Interviewer: The surface this minibinder covers is mostly a set of β-strands on an IS110 family transposase from Paenibacillus.

The target sequence is: MEPVVGVDVAKGSSVIQAFQKRNEPVGKAIVIEHVASGFEQFTEVLGALQAETGVAPVVVLEATGHYHRALVSCLNRSGYTYYIVNPLPSNRAKGTQFTQS

The 89-residue starting binder is: MSLDDARVRLEVEPDPDNPGTYRLIITVRRGGREIRVVIPNLPAVPPEIPGRAIILLLRAEREGIPLDERFLRELASQFSDDPTVEVRD

Computed backbone of the complex, before any changes:
């Protein structure tokens, strides 16, 4: 299983937490501000995880109206795979993907 | 609480009770107590599954909701009609 980064998207910031191959957490949860320096930090975290594991991480985030748009734009520019999930309970983790399906 | 310490683990493995499927195991250890939640009988475990679990755990922390048996059972119900919760003191 590739590394998975879960993102709790809020207004103005997100909290991210990575889990790697053995499904153990990698590093501490990190607050990413929704500004240029925060997105640079996010990209640095993803790049470091990729360098450590040899595998590009996959990002999972929840749709939050419009708060997630800048984060998704960052992911598109960086070329990382991501899934946008809705908050519906008990489904099979279906969501709208902004990357090619 | 921080999900990046040794107190929260997510594991994916074959489900011994349902051959050909997988299970996701969430373990939360705090104050000498361990809560283990098993989400069984998953036909596949694409990244969205562990990712949704991570998001729910992070949101609970943001909202000040304790990661106790009630919360973890409710979380697991998002993925399965038959989750197992085990508490070990």
């Amino acid at each position: 299983m590739e590394p998975v980064v879960g993102v709790d998207v809020a207004k103005g910031s997100s909290v991210i937490q990575a889990f790697q191959k053995r499904n153990e957490p990698v590093g501490k949860a990190i607050v990413i501000e929704h500004v240029a320096s925060g997105f640079e930090q996010f990209t640095e975290v993803l790049g470091a995880l990729q360098a450590e594991t040899g595998v590009a991480p996959v990002v999972v985030l929840e749709a939050t109206g419009h708060y997630h748009r800048a984060l998704v734009s960052c992911l598109n520019r960086s070329g990382y795979t991501y899934y946008i999930v809705n908050p519906l309970p008990s489904n099979r983790a279906k969501g709208t993907q902004f990357t090619q399906s | 609480m921080s999900l990046d310490d040794a107190r929260v683990r997510l594991e994916v493995e074959p489900d011994p009770d349902n051959p050909g499927t997988y299970r996701l195991i969430i373990t939360v250890r705090r104050g000498g107590r361990e809560i283990r939640v098993v989400i069984p009988n998953l036909p596949a475990v694409p990244p969205e599954i562990p990712g949704r679990a991570i998001i729910l755990l992070l949101r609970a922390e943001r909202e000040g909701i304790p990661l106790d048996e009630r919360f973890l059972r409710e979380l697991a119900s998002q993925f399965s009609d038959d989750p197992t919760v085990e508490v070990r003191d």

How do they meet?

Designer: The binder's first helix lies across those strands, and its first strand runs beside target N23. All structures and binding verdicts here are computed, not measured. Each candidate edits the template, the best binder so far.

Interviewer: How does predicted affinity change with R52->L and Q78->L? In the first helix, R52 contacts target V85 and the N86 backbone; in the second, Q78 grazes the target's L88 loop.

Designer: It holds about steady, and the template stays. L52 only brushes target V60 and V85, and L78 brushes R92 and A93, suggesting the arginine's contacts are dispensable.

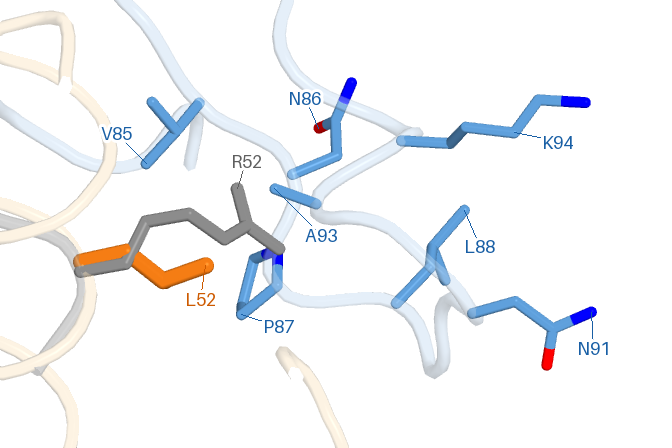
R52->L near target V85 and N86, with the old side chain gray, the new one orange and target residues blue. Each close-up shows one of several predicted models, with close polar atoms joined by dashes; the text counts only contacts that most of the models share.

Interviewer: Would V45->P and F79->H mature affinity? Neither V45, in a loop, nor F79, in the second helix, touches the target consistently.

Designer: Yes, predicted affinity rises sharply, and this becomes the template. The pose shifts, and H79 hydrogen-bonds to target Q97 and rests against F98. P45 makes no steady contact but may stiffen its loop. Either edit could be responsible.

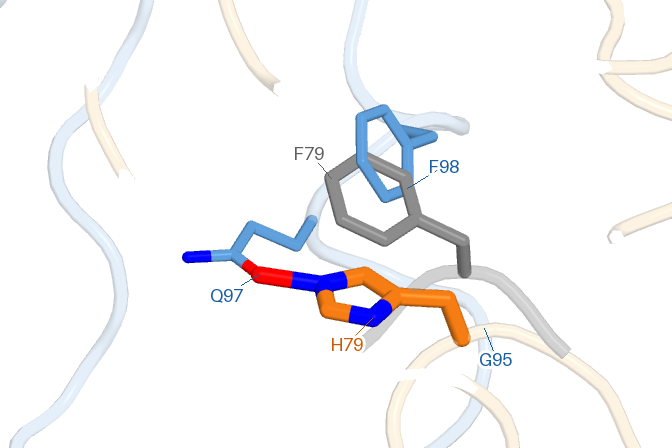
F79->H near target Q97 and F98.

Interviewer: Do L56->R and L58->I, in the first helix, do anything to binding? L56 meets target F98, while L58 sits against D8, V15, I16 and Q17.

Designer: They greatly weaken predicted binding, leaving no reliable pose. Isoleucine's branch near the backbone may fit poorly, or arginine may spoil a nonpolar contact.

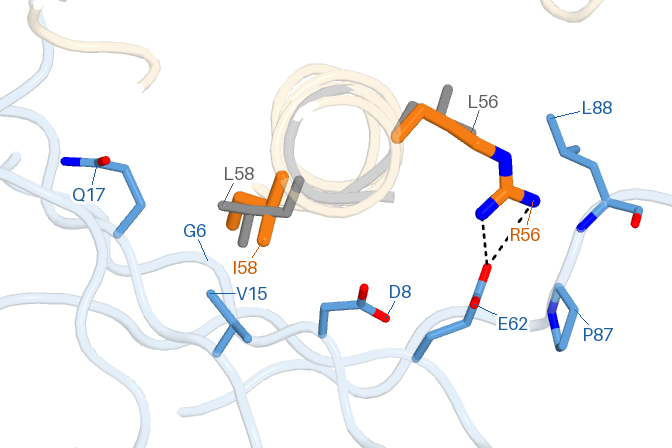
L58->I and L56->R near target D8, V15, Q17 and L88.

Interviewer: Is a candidate with P47->F and R52->W expected to keep, gain or lose binding? P47, early in the first helix, touches target V58; R52 now meets V85, Q97 and F98.

Designer: It is expected to lose a great deal. Its placement is uncertain, so I can only infer that one or both large rings crowd the interface.

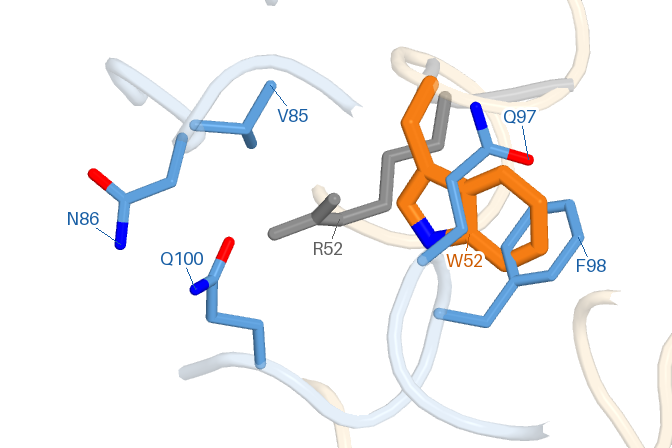
R52->W laid onto the earlier pose, near target V85, Q97 and F98.

Interviewer: Are E11->D and P50->K a gain or a loss? E11, on the first strand, touches target N23, and P50, in the first helix, skims M1 and V4.

Designer: A predicted gain, making this the template. In a shifted pose, D11 and K50 both hydrogen-bond to target N23, while binder K50 and I54 lie against target V4. Lysine plausibly suits this spot by combining a nonpolar stem with a polar tip, though neither edit is isolated.

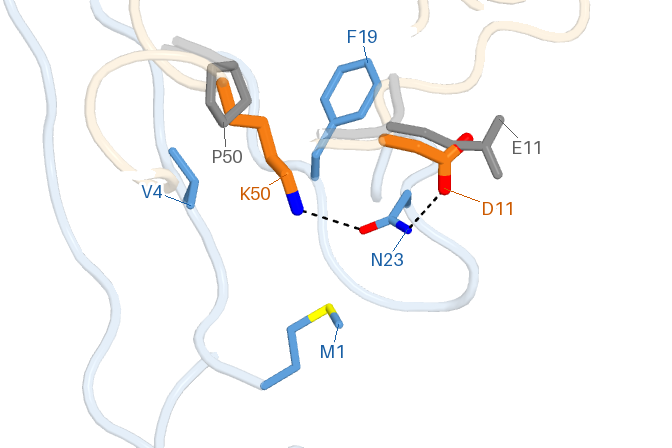
P50->K and E11->D near target V4 and N23.

Interviewer: What happens to predicted affinity with P47->D and R62->H? P47 rests on target V58, and R62, in the same helix, forms a salt bridge with target D8.

Designer: It falls steeply, and no dependable complex emerges. Aspartate brings charge to a nonpolar contact, and the shorter, mostly neutral histidine probably cannot sustain the bridge.

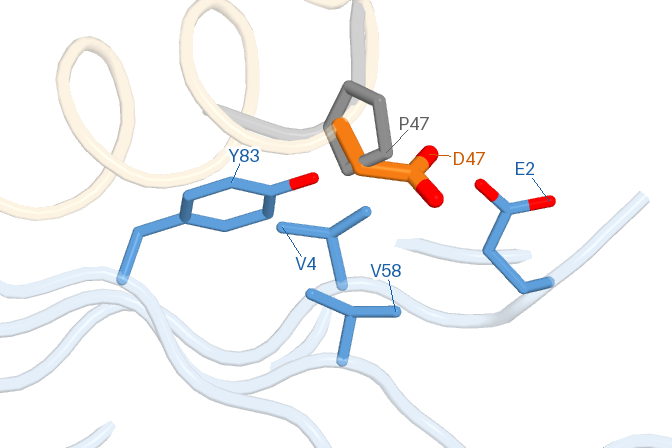
P47->D laid onto the earlier pose, near target V58 and Y83.

Interviewer: Would I55->E and R59->K count as affinity-maturing? Midway along the first helix, I55 covers target G6, V7, V60 and L61, and R59 pairs with target E62.

Designer: No, they severely erode predicted affinity, and the pose is unresolved. Burying glutamate on a hydrophobic patch is probably costly; lysine keeps the charge but has less reach than arginine.

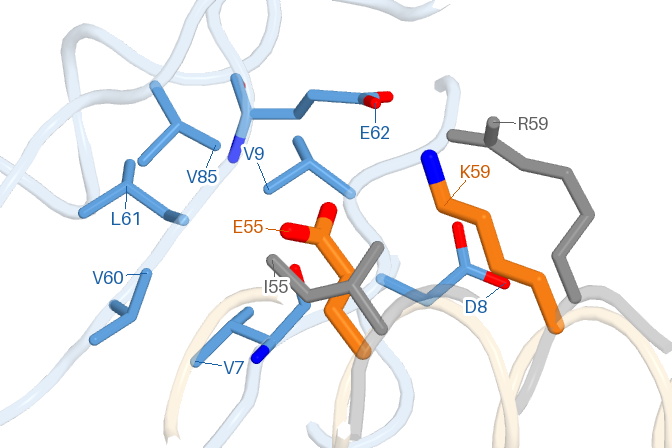
I55->E and R59->K laid onto the earlier pose, near target V60, L61 and E62.

Interviewer: Do L10->Q and I55->L affect binding at all? L10 touches target F19 and shares a backbone hydrogen bond with N23; I55 occupies that hydrophobic patch.

Designer: Yes, modelled binding is far weaker, with no trustworthy arrangement. Glutamine may be too polar for target F19, or the patch may need isoleucine's particular shape.

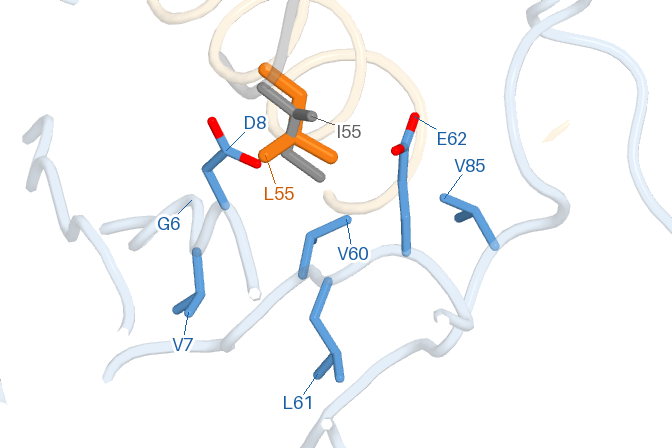
I55->L near target G6, V7, V60 and L61.

Interviewer: Should P47->Y with H79->F keep, gain or lose binding? P47 meets target V58, and H79 now leans on target L88.

Designer: They are predicted to lose binding. Y47 reaches target V58 and Y83, and F79 makes a backbone hydrogen bond with R92. But the pose moves, and binder P45 and E48 leave target Y83 while binder L56 leaves L88, losses that may outweigh the additions.

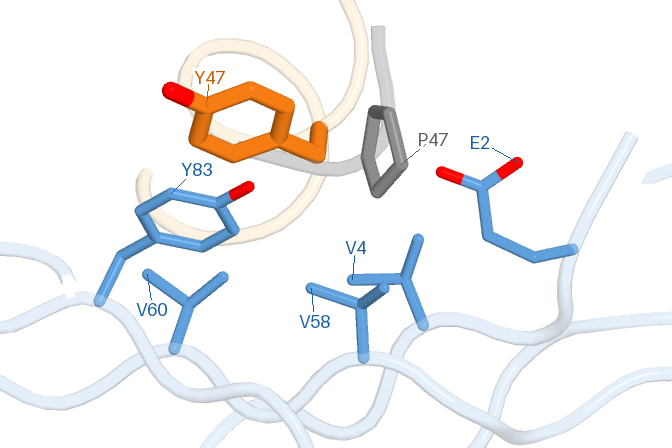
P47->Y near target V58 and Y83.

Interviewer: Gain or loss for K50->Y and I55->F? K50 engages target V4 and N23, and I55 lies over the G6 and V60 patch.

Designer: A large predicted loss, without a credible pose. Phenylalanine may be too bulky there, and tyrosine may forfeit lysine's hydrogen bond.

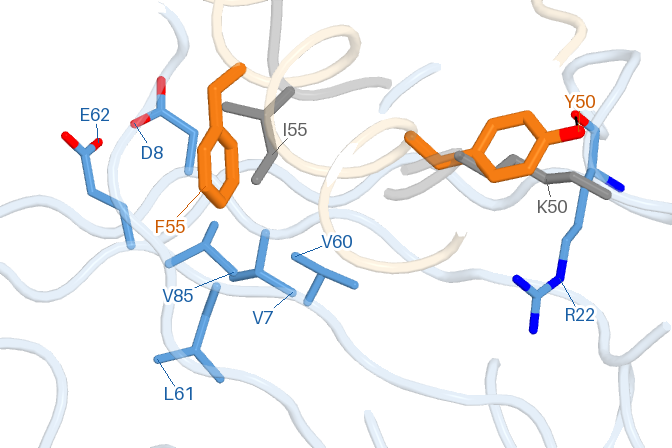
I55->F and K50->Y near target V7, R22 and V60.

Interviewer: Describe the affinity change from G51->V and L58->M. In the first helix, G51 lightly touches target V4, G6 and V60; L58 nestles against D8 and V15 through Q17.

Designer: Predicted affinity drops sharply, and the binder has no clear placement. Glycine may let the helix approach more closely than valine allows, though flexible methionine could also fit poorly.

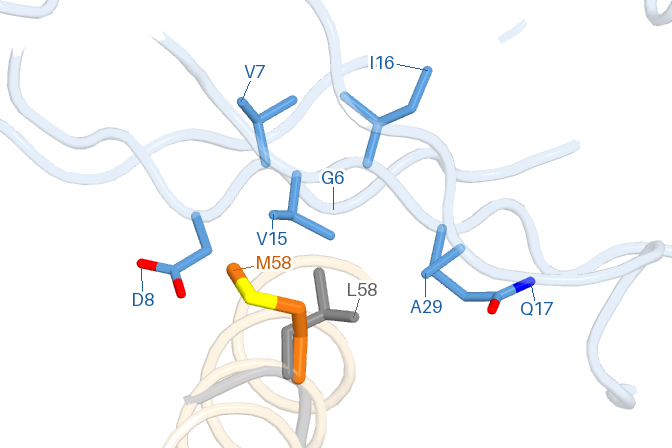
L58->M laid onto the earlier pose, near target D8, V15, I16 and Q17.

Interviewer: Would R9->W and R59->P mature affinity? R9, on the first strand, contacts target E24 and the R22 backbone; R59 bridges to E62.

Designer: No, computed affinity erodes badly. W9 hydrogen-bonds to target E24, but P59 has no steady partner, the pose shifts, and binder L58 loses target D8 and I16. Besides removing the salt bridge, proline probably distorts the helix.

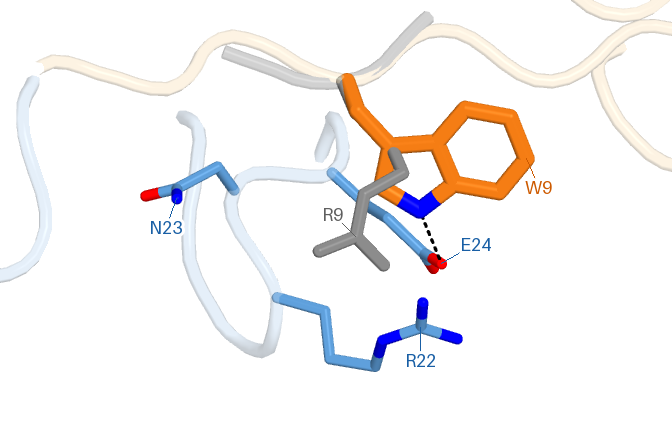
R9->W near target R22, N23 and E24.

Interviewer: Does pairing P47->Y with K50->R do anything? P47 sits on target V58, and K50 contacts V4 and N23.

Designer: It weakens predicted binding greatly. R50 keeps lysine's partners and Y47 adds target Y83, but binder P45 and E48 again lose Y83 as the pose moves. That recurrence suggests tyrosine displaces its neighbors.

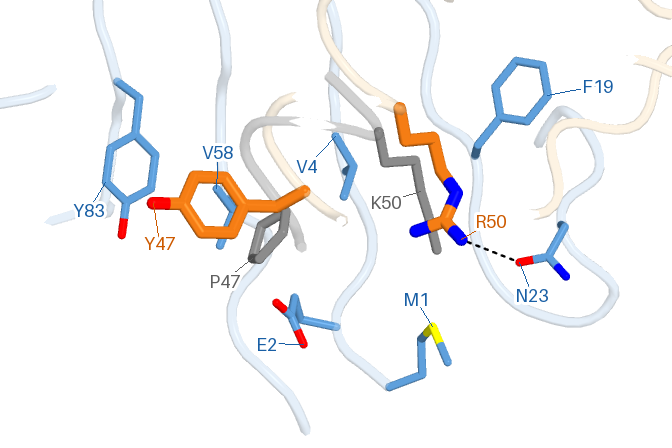
P47->Y and K50->R near target V4, N23, V58 and Y83.

Interviewer: Is binding kept, gained or lost with D11->S and L56->F? D11 hydrogen-bonds to target N23, and L56 touches L88.

Designer: It is expected to be kept, and the template stays. S11 touches target N23 without the hydrogen bond, and F56 has no steady contact, so neither original interaction seems essential.

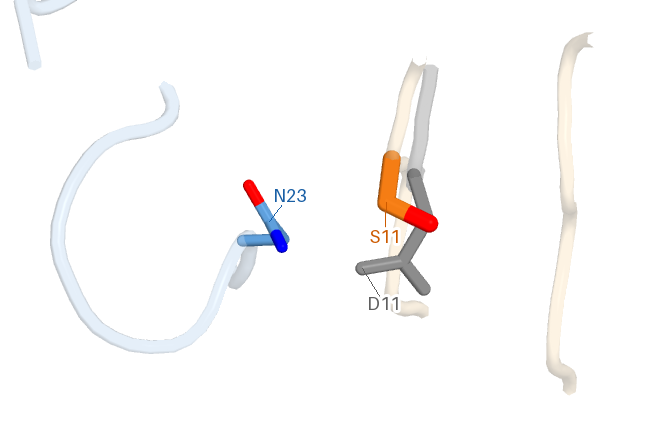
D11->S beside target N23.

Interviewer: In your view, are R52->H and L56->Y a gain or a loss? The old residues meet target V85 and L88, respectively.

Designer: A predicted wash, so neither is carried forward. Each replacement keeps the same partner, suggesting these positions have room for some rings.

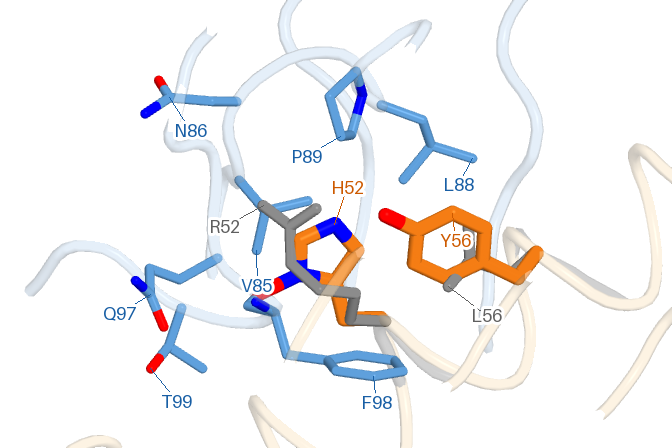
R52->H and L56->Y near target V85 and L88.

Interviewer: How does affinity respond to I55->E and R62->K? I55 covers the patch around target V60, and R62 pairs with D8.

Designer: Predicted affinity plunges, leaving no convincing pose. Buried glutamate is again a suspect, although lysine may also bridge less well.

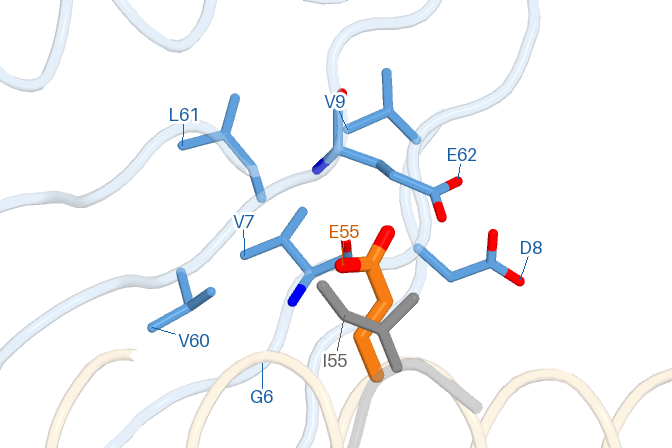
I55->E laid onto the earlier pose, near target G6, V7, V60 and L61.

Interviewer: Are P47->A and I54->F affinity-maturing? P47 touches target V58, while I54, in the same helix, spans target V4, G6, Q17 and F19.

Designer: No, modelled affinity is far lower, and the geometry is uncertain. Phenylalanine may overfill a snug site, or alanine may lose proline's shaping of the helix start.

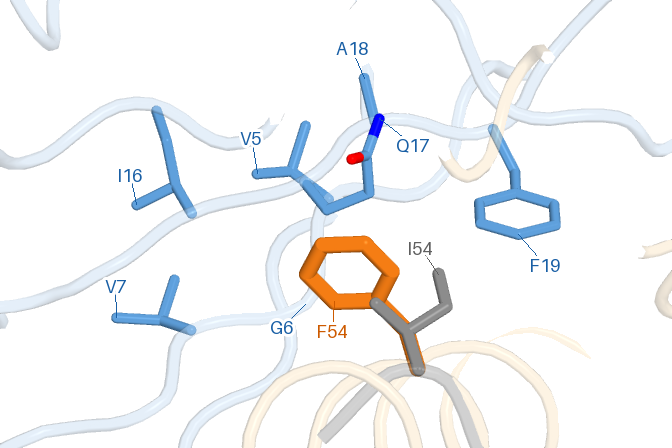
I54->F laid onto the earlier pose, near target G6, Q17 and F19.

Interviewer: Do D4->S and D11->E make any difference? D4, in a loop, lies against target K28, and D11 hydrogen-bonds to N23.

Designer: Not really; they are predicted to be neutral, and the template stands. S4 only grazes target K28, and E11 touches N23 without the bond. This hints that K50 matters more than D11 in their joint gain.

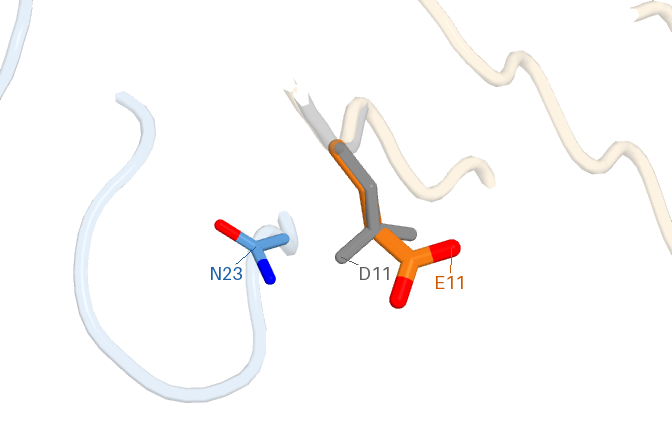
D11->E beside target N23.

Interviewer: Which design is best overall?

Designer: The one carrying E11->D, V45->P, P50->K and F79->H. It has a confidently modelled interface and far better predicted binding than the start.

Its sequence is: MSLDDARVRLDVEPDPDNPGTYRLIITVRRGGREIRVVIPNLPAPPPEIKGRAIILLLRAEREGIPLDERFLRELASQHSDDPTVEVRD

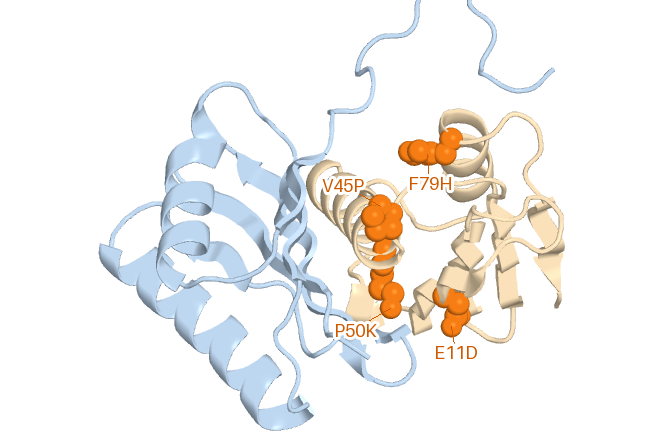
The final complex, with the target pale blue, the binder pale orange and side chains that differ from the start as orange spheres.

Interviewer: What does this target want from a binder?

Designer: The predictions favor a helix laying aliphatic I54, I55 and L58 across the target strands around G6, V60 and Q17, with proline at 47 and tiny G51 nearby. Binder R59 and R62 supply positive charges for target E62 and D8, K50 spans target V4 and N23, and hydrophobic L10 covers target F19. Binder P45 and H79 are favored together, while positions 4, 11, 52 and 56 tolerate some variation.

Because the edits come in pairs, individual blame is uncertain. Still, the predictions argue against charge or extra bulk in the helix's hydrophobic face, even modest reshaping at 55 or 58, replacing P47 or the bridging arginines, and putting proline at 59.